# Minibinder design review: the RPGR-interacting protein 1 C2 domain

The target is the C2 domain of human X-linked retinitis pigmentosa GTPase regulator-interacting protein 1.

Target sequence: GGRKAQEEEFRSESWEPQNELWIEITKCCGLRSRWLGTQPSPYAVYRFFTFSDHDTAIIPASNNPYFRDQARFPVLVTSDLDHYLRREALSIHVFDDEDLEPGSYLGRARVPLLPLAKNESIKGDF

Starting binder: MIDISNMSKEERKRLLIEAAFALDESPDPSGSFIFYSEEEDRLVELTRSSLDPEVPLSVTAKFRR

Structure prediction before any mutation:
């Protein structure tokens, strides 16, 4: 193989800084509608750092939704971000699109963000 | 008290989302939201404890290089 360094080198050096955070919500299990004999249609919402709300897709009629939700957050590694990651947990709220009354709230998970401040990945059930 | 009887589907969804975050972020654990729906003809109170149902979510978060 010959050398094709210049174009690949410029793109590689320009576009791989560590300033994009990826958050994935893969699935949830065991959800129950408050109404016996029905299934909820879940979706999840979270607020990361200074960004607008992020909503997953609605999964119709499922107690065990497989969201496969991916979001990317461009960030600068600043003292504000570092402070946020070290002090906060990401709250993820789950709602039922089939039940518009406030008592239909399905639940919450909290994801401690500290590992991200240490440049470690988070993966688990929360 | 918030009367949701004439709210659209999207308005009700947004209101519930905002209530959930407000309760979660509040330093006062005694705060609540009280809702009324003419169709159900009853009051529903949401408090911080309303947010505690177990919801096991599989989550990944990482920086991308």
């Amino acid at each position: 193989g010959g050398r094709k360094a210049q174009e690949e080198e410029f793109r590689s050096e320009s576009w791989e800084p560590q300033n994009e955070l990826w958050i994935e919500i893969t699935k949830c299990c065991g959800l129950r509608s408050r109404w016996l004999g029905t299934q909820p249609s879940p979706y999840a919402v979270y607020r990361f750092f200074t960004f607008s709300d992020h909503d997953t897709a609605i999964i119709p009629a499922s107690n065990n939704p497989y969201f496969r939700d991916q979001a990317r957050f461009p960030v600068l590694v600043t003292s504000d971000l570092d402070h946020y990651l070290r002090r906060e947990a990401l709250s993820i709220h789950v709602f039922d699109d089939e039940d518009l009354e406030p008592g239909s709230y399905l639940g919450r998970a909290r994801v401690p963000l500290l590992p991200l401040a240490k440049n470690e990945s988070i993966k688990g059930d929360f | 008290m918030i009367d949701i009887s004439n709210m659209s589907k999207e308005e009700r969804k947004r209101l519930l989302i905002e209530a959930a975050f407000a309760l979660d972020e509040s330093p006062d654990p005694s705060g609540s939201f009280i809702f009324y729906s003419e169709e159900e003809d009853r009051l529903v109170e949401l408090t911080r404890s309303s947010l505690d149902p177990e919801v096991p979510l599989s989550v990944t978060a990482k920086f991308r290089r």

All structures and binding effects here are computed predictions, and experiments could show otherwise.

## Step 1

Together, I4W, I17M, S50Y and A61W are predicted to weaken binding greatly. On the binder's third strand, W61 reaches a hydrophobic target pocket that includes I23, L90 and V111. Binder W4 and Y50 add hydrogen bonds, and M17 keeps the isoleucine's partners, but nearby A20 loses target H93 and F95. Disturbed packing along the binder's first helix may outweigh the gains.

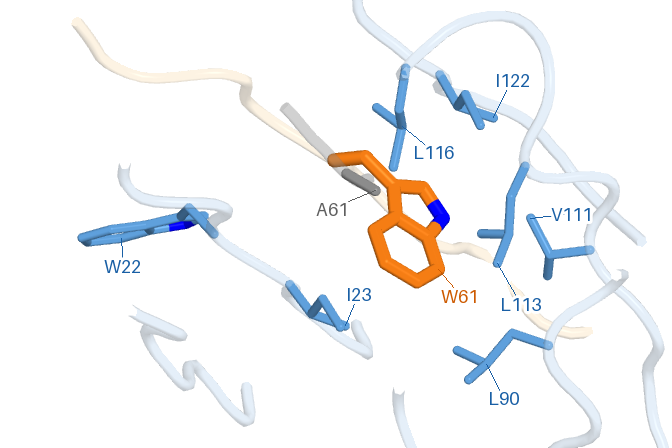
A61W near target I23, L90, V111 and L116, with the old side chain gray, the new one orange and target residues blue. In every panel, a dashed line is a polar contact in that particular model; the text follows the consensus of the predictions, so the two can differ.

## Step 2

With K13N, S37R, E40Y and K62L, the modelled interaction gets much weaker. In the first helix, N13 lacks the lysine's salt bridge to target D97, while binder loop residue 40 loses contact with target E101. Binder R37 makes no steady contact and L62 preserves its backbone pairing, so positions 13 and 40 are the likelier causes.

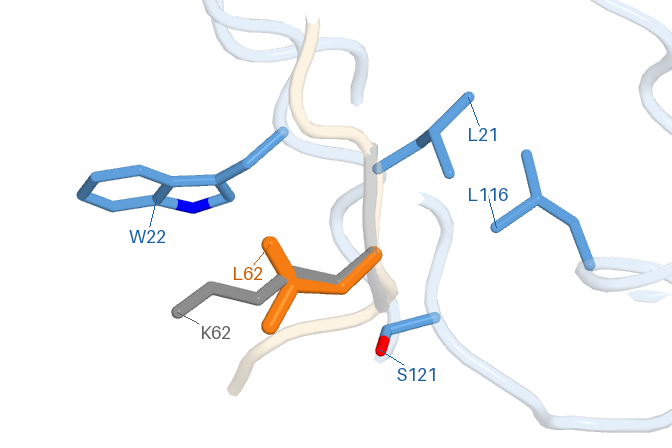
K62L beside target W22 and S121.

## Step 3

K9P and F63L are predicted to be harmless but bring no gain. Proline removes a salt bridge to target D97, and the smaller leucine keeps target L21 while losing L85 and L116. These lost contacts appear dispensable here. The starting binder remains the working design.

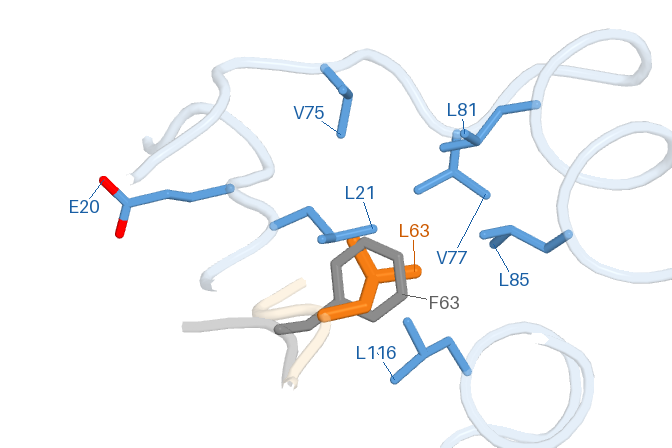
F63L near target L21, L85 and L116.

## Step 4

L16Y, L51I, A61W and R64S leave expected affinity about the same. Binder W61 again fills the pocket, Y16 trades target F95 for L100 and E101, I51 stays against target Y105, and S64 retains its backbone bond. Since tryptophan can be accommodated, it probably does not explain step 1 alone.

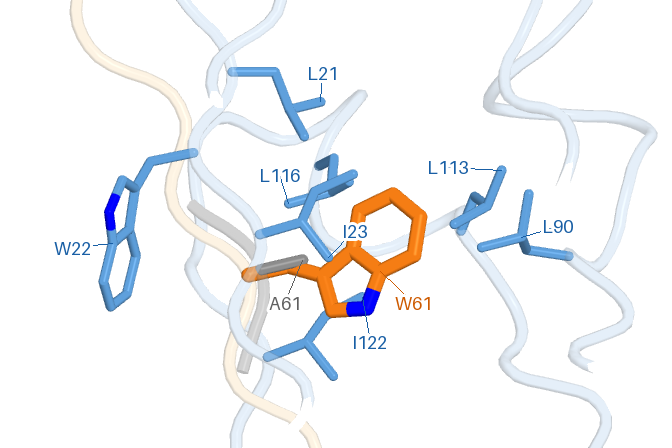
A61W among target L21, I23, L90 and I122.

## Step 5

The modelled interaction changes little with F21Y and V55Y. Binder Y21 keeps the phenylalanine's packing and adds hydrogen bonds to the target backbone at Y46 and R47. Binder Y55 leaves target L31, V94, G107 and R108 for C29 and G30. Gains and losses may cancel, and neither replacement is kept.

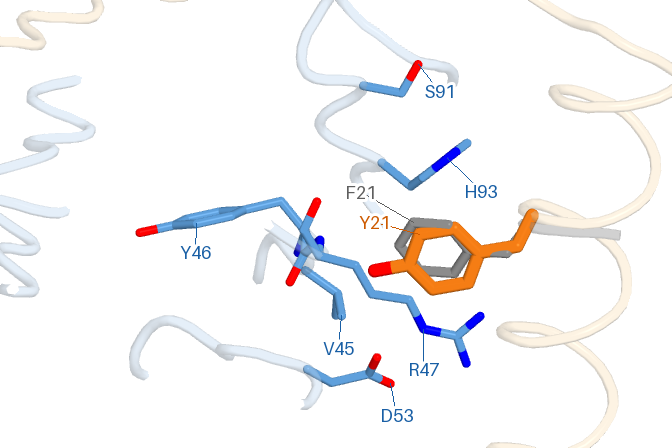
F21Y beside target V45, Y46, R47 and H93.

## Step 6

V55A and A61I are predicted to boost binding slightly. Binder I61 adds target L21 and I23 to the alanine's contacts, plausibly a better fit for this nonpolar pocket. The smaller A55 rests against target G30 and L31, and binder S49 gains a backbone bond to target R108. Either replacement could be responsible, and both enter the working design.

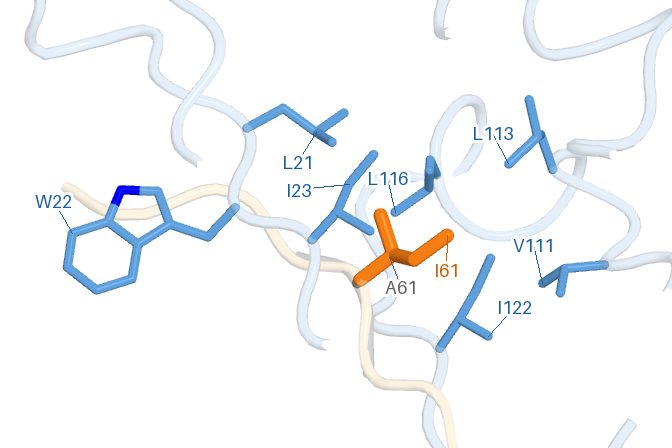
A61I among target L21, I23, L116 and I122.

## Step 7

L16E and R65T have little predicted effect and are set aside. Binder position 16 exchanges packing against target P102 for hydrogen bonds to G103 and S104, suggesting that this edge accepts polar chemistry too. The binder's terminal arginine only grazes target Q18, so threonine has little to lose.

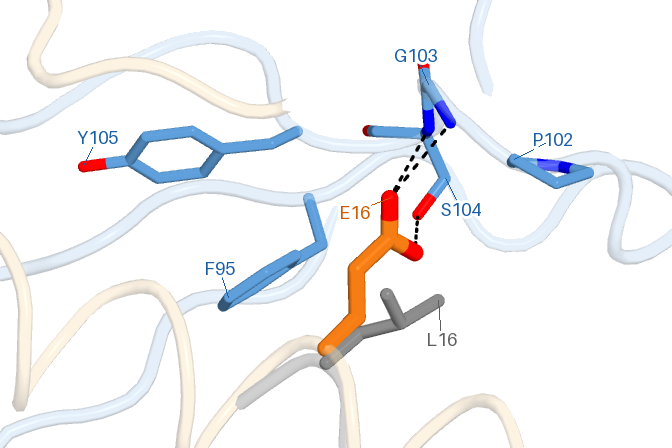
L16E near target P102, G103 and S104.

## Step 8

L46F and L57A are expected to enhance affinity, and both are carried forward. On the binder's second strand, F46 keeps the contact with target Y105, now between aromatic residues. A57 gives up packing against target I25, F67, I92 and A109 but retains its backbone bond to F126. Binder D24 gains bonds to target H93 and R110. A smaller residue may let the strand settle better, though the contacts do not establish this.

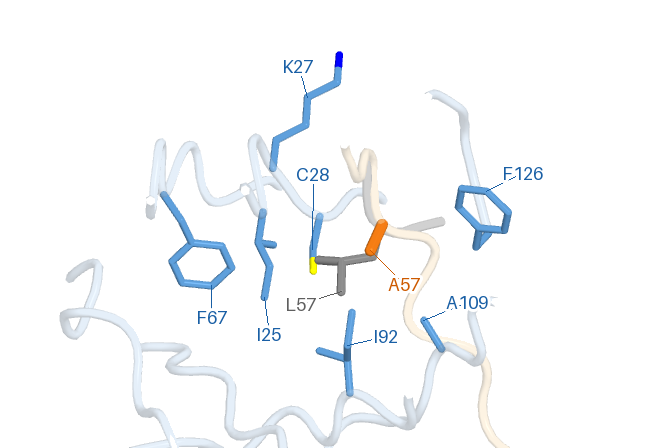
L57A near target I25, I92, A109 and F126.

## Step 9

With P53K and T60K, predicted binding holds level. Binder K53 adds contacts along target Y105 to G107. K60 forms a salt bridge with target E24 but also approaches target K123, so repulsion may offset attraction. The working design is unchanged.

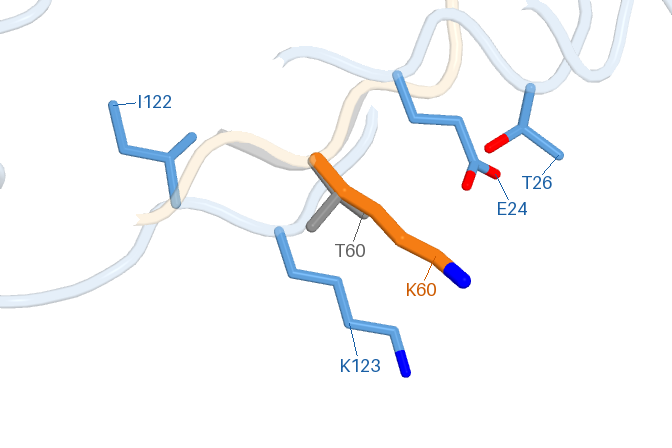
T60K beside target E24 and K123.

## Step 10

L16I, F35I, V44T and F63L probably weaken the modelled interaction. The first three all touch target P102, whereas L63 only brushes target N19, L21 and L116, against which phenylalanine sits firmly. That loss may contribute, although F63L is tolerated in step 3, so any cost seems to depend on context.

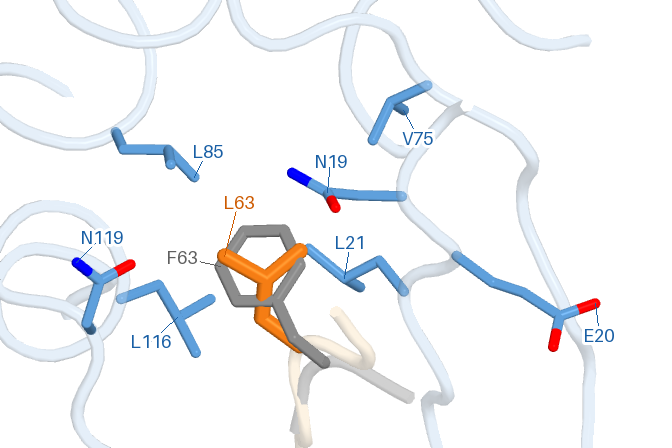
F63L near target N19, L21 and L116.

## Step 11

R12N, P56N, I61P and K62F are predicted to diminish binding sharply. The pose shifts: binder P61 loses the backbone bond to target I122, and position 62 pairs with target E24 instead of W22. Proline has no amide hydrogen to donate, which plausibly disrupts the strand's register. Binder N12 also loses a salt bridge to target E101, and N56 has no steady contact.

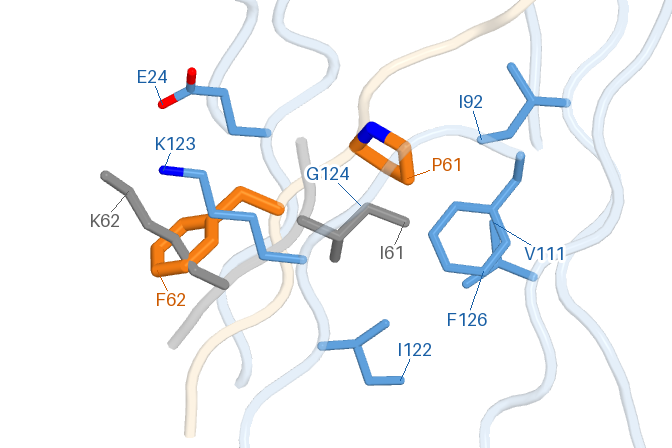
I61P and K62F near target E24, V111, K123 and F126, with the old binder laid onto the new pose.

## Step 12

The pair L16I and I17V is predicted to be harmless, with no benefit. In the first helix, I16 still touches target F95 and P102, and V17 still touches target V45 and F95. This patch seems to accept small changes in aliphatic shape. Neither replacement is adopted here.

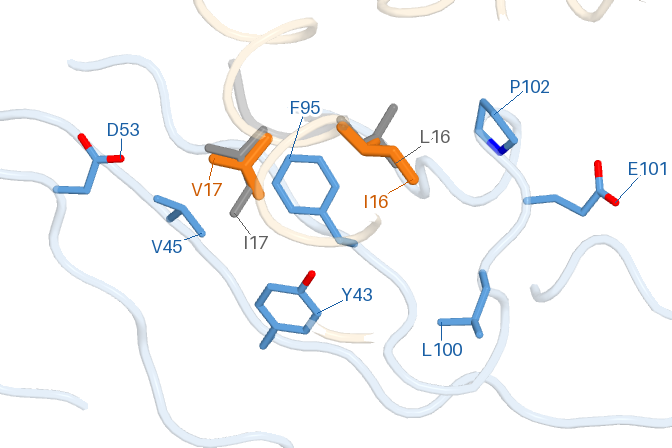
L16I and I17V beside target V45, F95 and P102.

## Step 13

Combining L16Q, D24H, S58F and F63K is expected to reduce affinity severely. The binder cannot be placed reliably, so its new contacts are unknown. In the working design, D24 pairs with target R108 and R110, S58 hydrogen-bonds to target D125, and F63 meets target leucines. Each of those three replacements removes the matching chemistry and could contribute.

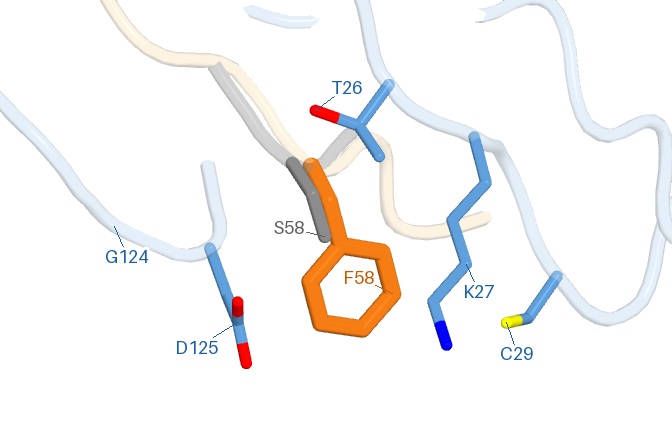
S58F with target T26, K27 and D125.

## Step 14

The modelled interaction gets far weaker with K9P and E40L. Proline loses the salt bridge to target D97, while leucine loses one to target R34 along with packing against E101. Binder E18 also parts from target R47. Because K9P is tolerated in step 3, and step 2 also removes E40, suspicion falls mainly on E40L.

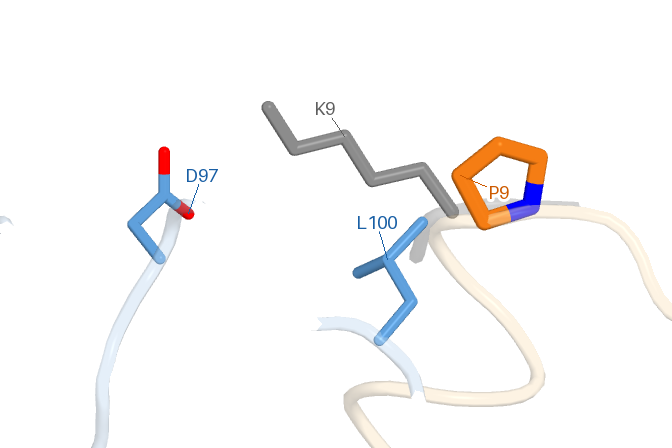
K9P near target D97 and L100.

## Step 15

I17M and R64F are predicted to be very harmful. No trustworthy pose emerges to explain why. Before replacement, binder I17 lies against target V45 and F95, and R64 pairs with the backbone of target E20. I17M also appears in step 1, hinting that the longer methionine fits poorly, though it is not tested alone.

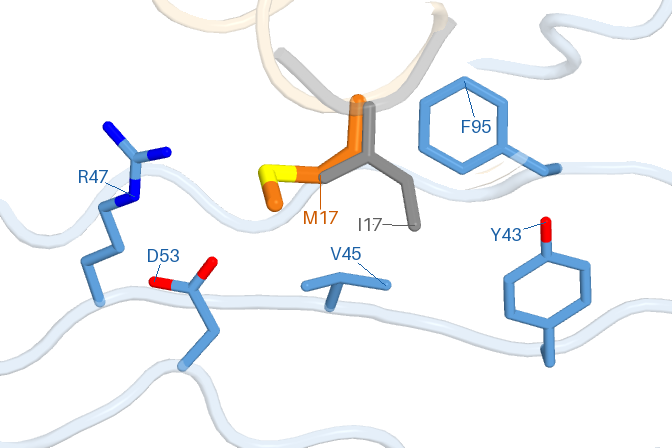
I17M with target Y43, V45 and F95.

## Step 16

V44Y and P53Q make little difference to expected affinity and are not kept. Binder Y44 makes fuller contact with target P102, and Q53 adds target L106 and G107 while retaining the backbone bond to R108. Extra packing at these sites apparently offers little.

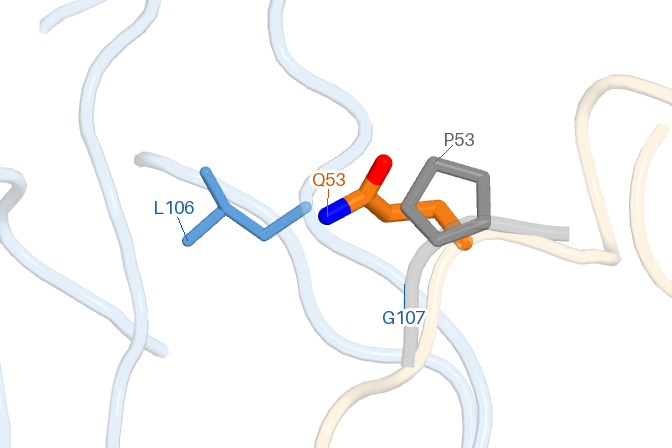
P53Q beside target L106 and G107.

## Step 17

K9D with L16I is predicted to weaken binding. Binder I16 keeps the leucine's partners, as in step 12, while D9 loses the salt bridge to target D97. Since step 3 loses that bridge without penalty, the likelier problem is placing a negative charge near an acidic target loop.

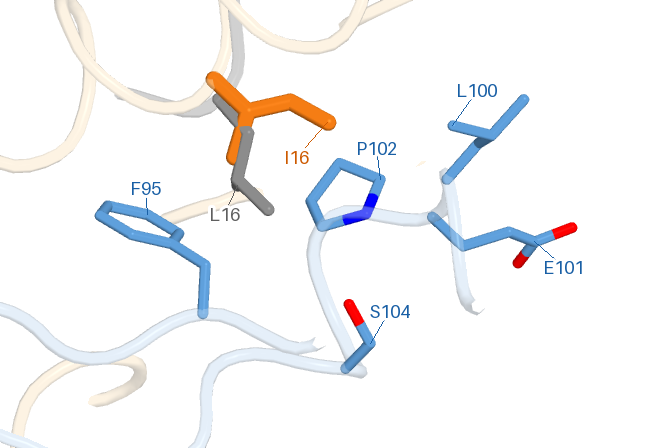
L16I near target F95 and P102.

## Step 18

I17V, V44T, S50D and P56N are predicted to strengthen binding, and all four join the working design. Unlike proline, binder N56 can donate hydrogen bonds, and it adds bonds to the target backbone at C29 and F126. V17 keeps its partners, T44 settles against target P102, and D50 only skims target Y105. Better anchoring of the loop is a plausible cause, though no replacement is isolated.

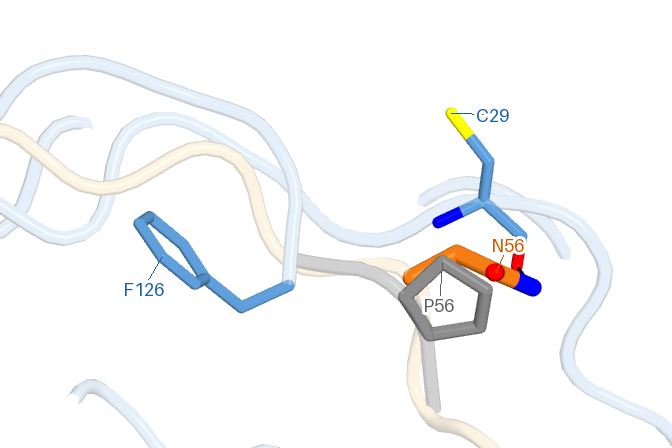
P56N beside target C29 and F126.

## Step 19

L16I, P53K, E54K and F63L leave the modelled interaction about as strong as before. Binder I16 gains target P102, K53 gains target Y105 and L106, and K54 remains peripheral. L63 retains only target L21 from the phenylalanine's broad patch. The changes may balance, and none is kept.

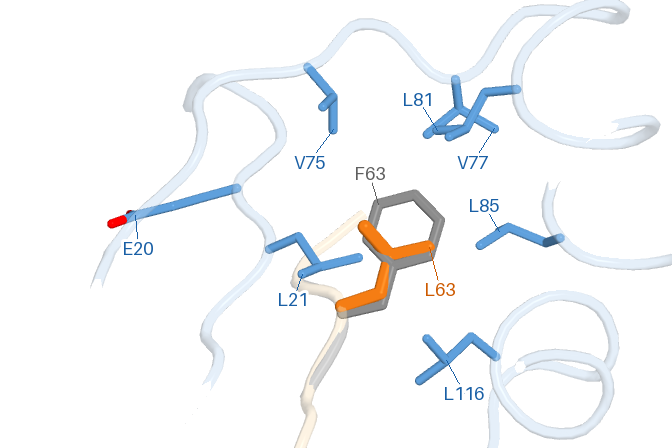
F63L near target L21, V75, L81 and L85.

## The final design

The best design is the one from step 18, carrying I17V, V44T, L46F, S50D, V55A, P56N, L57A and A61I. It is predicted to bind far more strongly than the starting binder, with a confidently modelled interface.

Final sequence: MIDISNMSKEERKRLLVEAAFALDESPDPSGSFIFYSEEEDRLTEFTRSDLDPEANASVTIKFRR

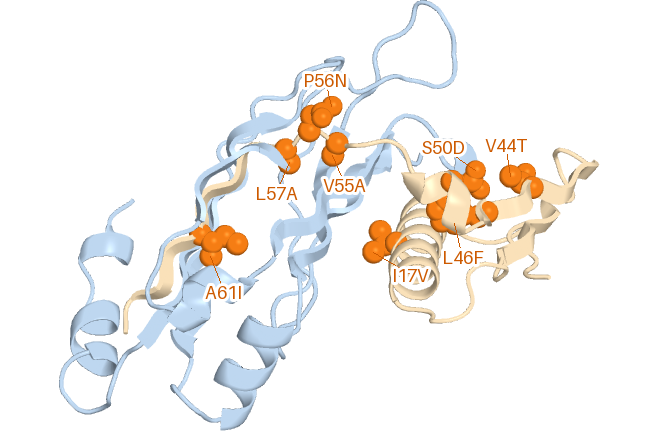
The final complex, with the target pale blue, the binder pale orange and side chains that differ from the start as orange spheres.

## What this target wants

The predictions favor a binder strand, residues 57 to 64, that pairs with the target backbone along E20 to K27 and I122 to F126. The best combination has small alanines at binder positions 55 and 57, a hydrogen-bonding asparagine at 56, and hydrophobic side chains at 59, 61 and 63. Isoleucine at 61 suits the pocket around target I23 and L116. Phenylalanine at 63 packs more widely than leucine, although leucine is often tolerated.

On the binder's first helix, the favored pattern is valine or isoleucine at 17 and an aromatic ring at 21, covering target V45, H93 and F95. Complementary charges flank this patch, with binder K13 facing target D97 and binder D24 facing target R108 and R110. Outside the helix, binder F46 covers target P102 and Y105. Binder positions 16, 44 and 53 accept varied chemistry.

The predictions argue against proline at binder position 61, methionine at 17, an acid at 9, and hydrophobic substitutes for E40. Because every step combines replacements, these preferences remain inferences. Extra contacts alone are a poor guide, as several bulkier side chains touch more of the target without improving predicted binding.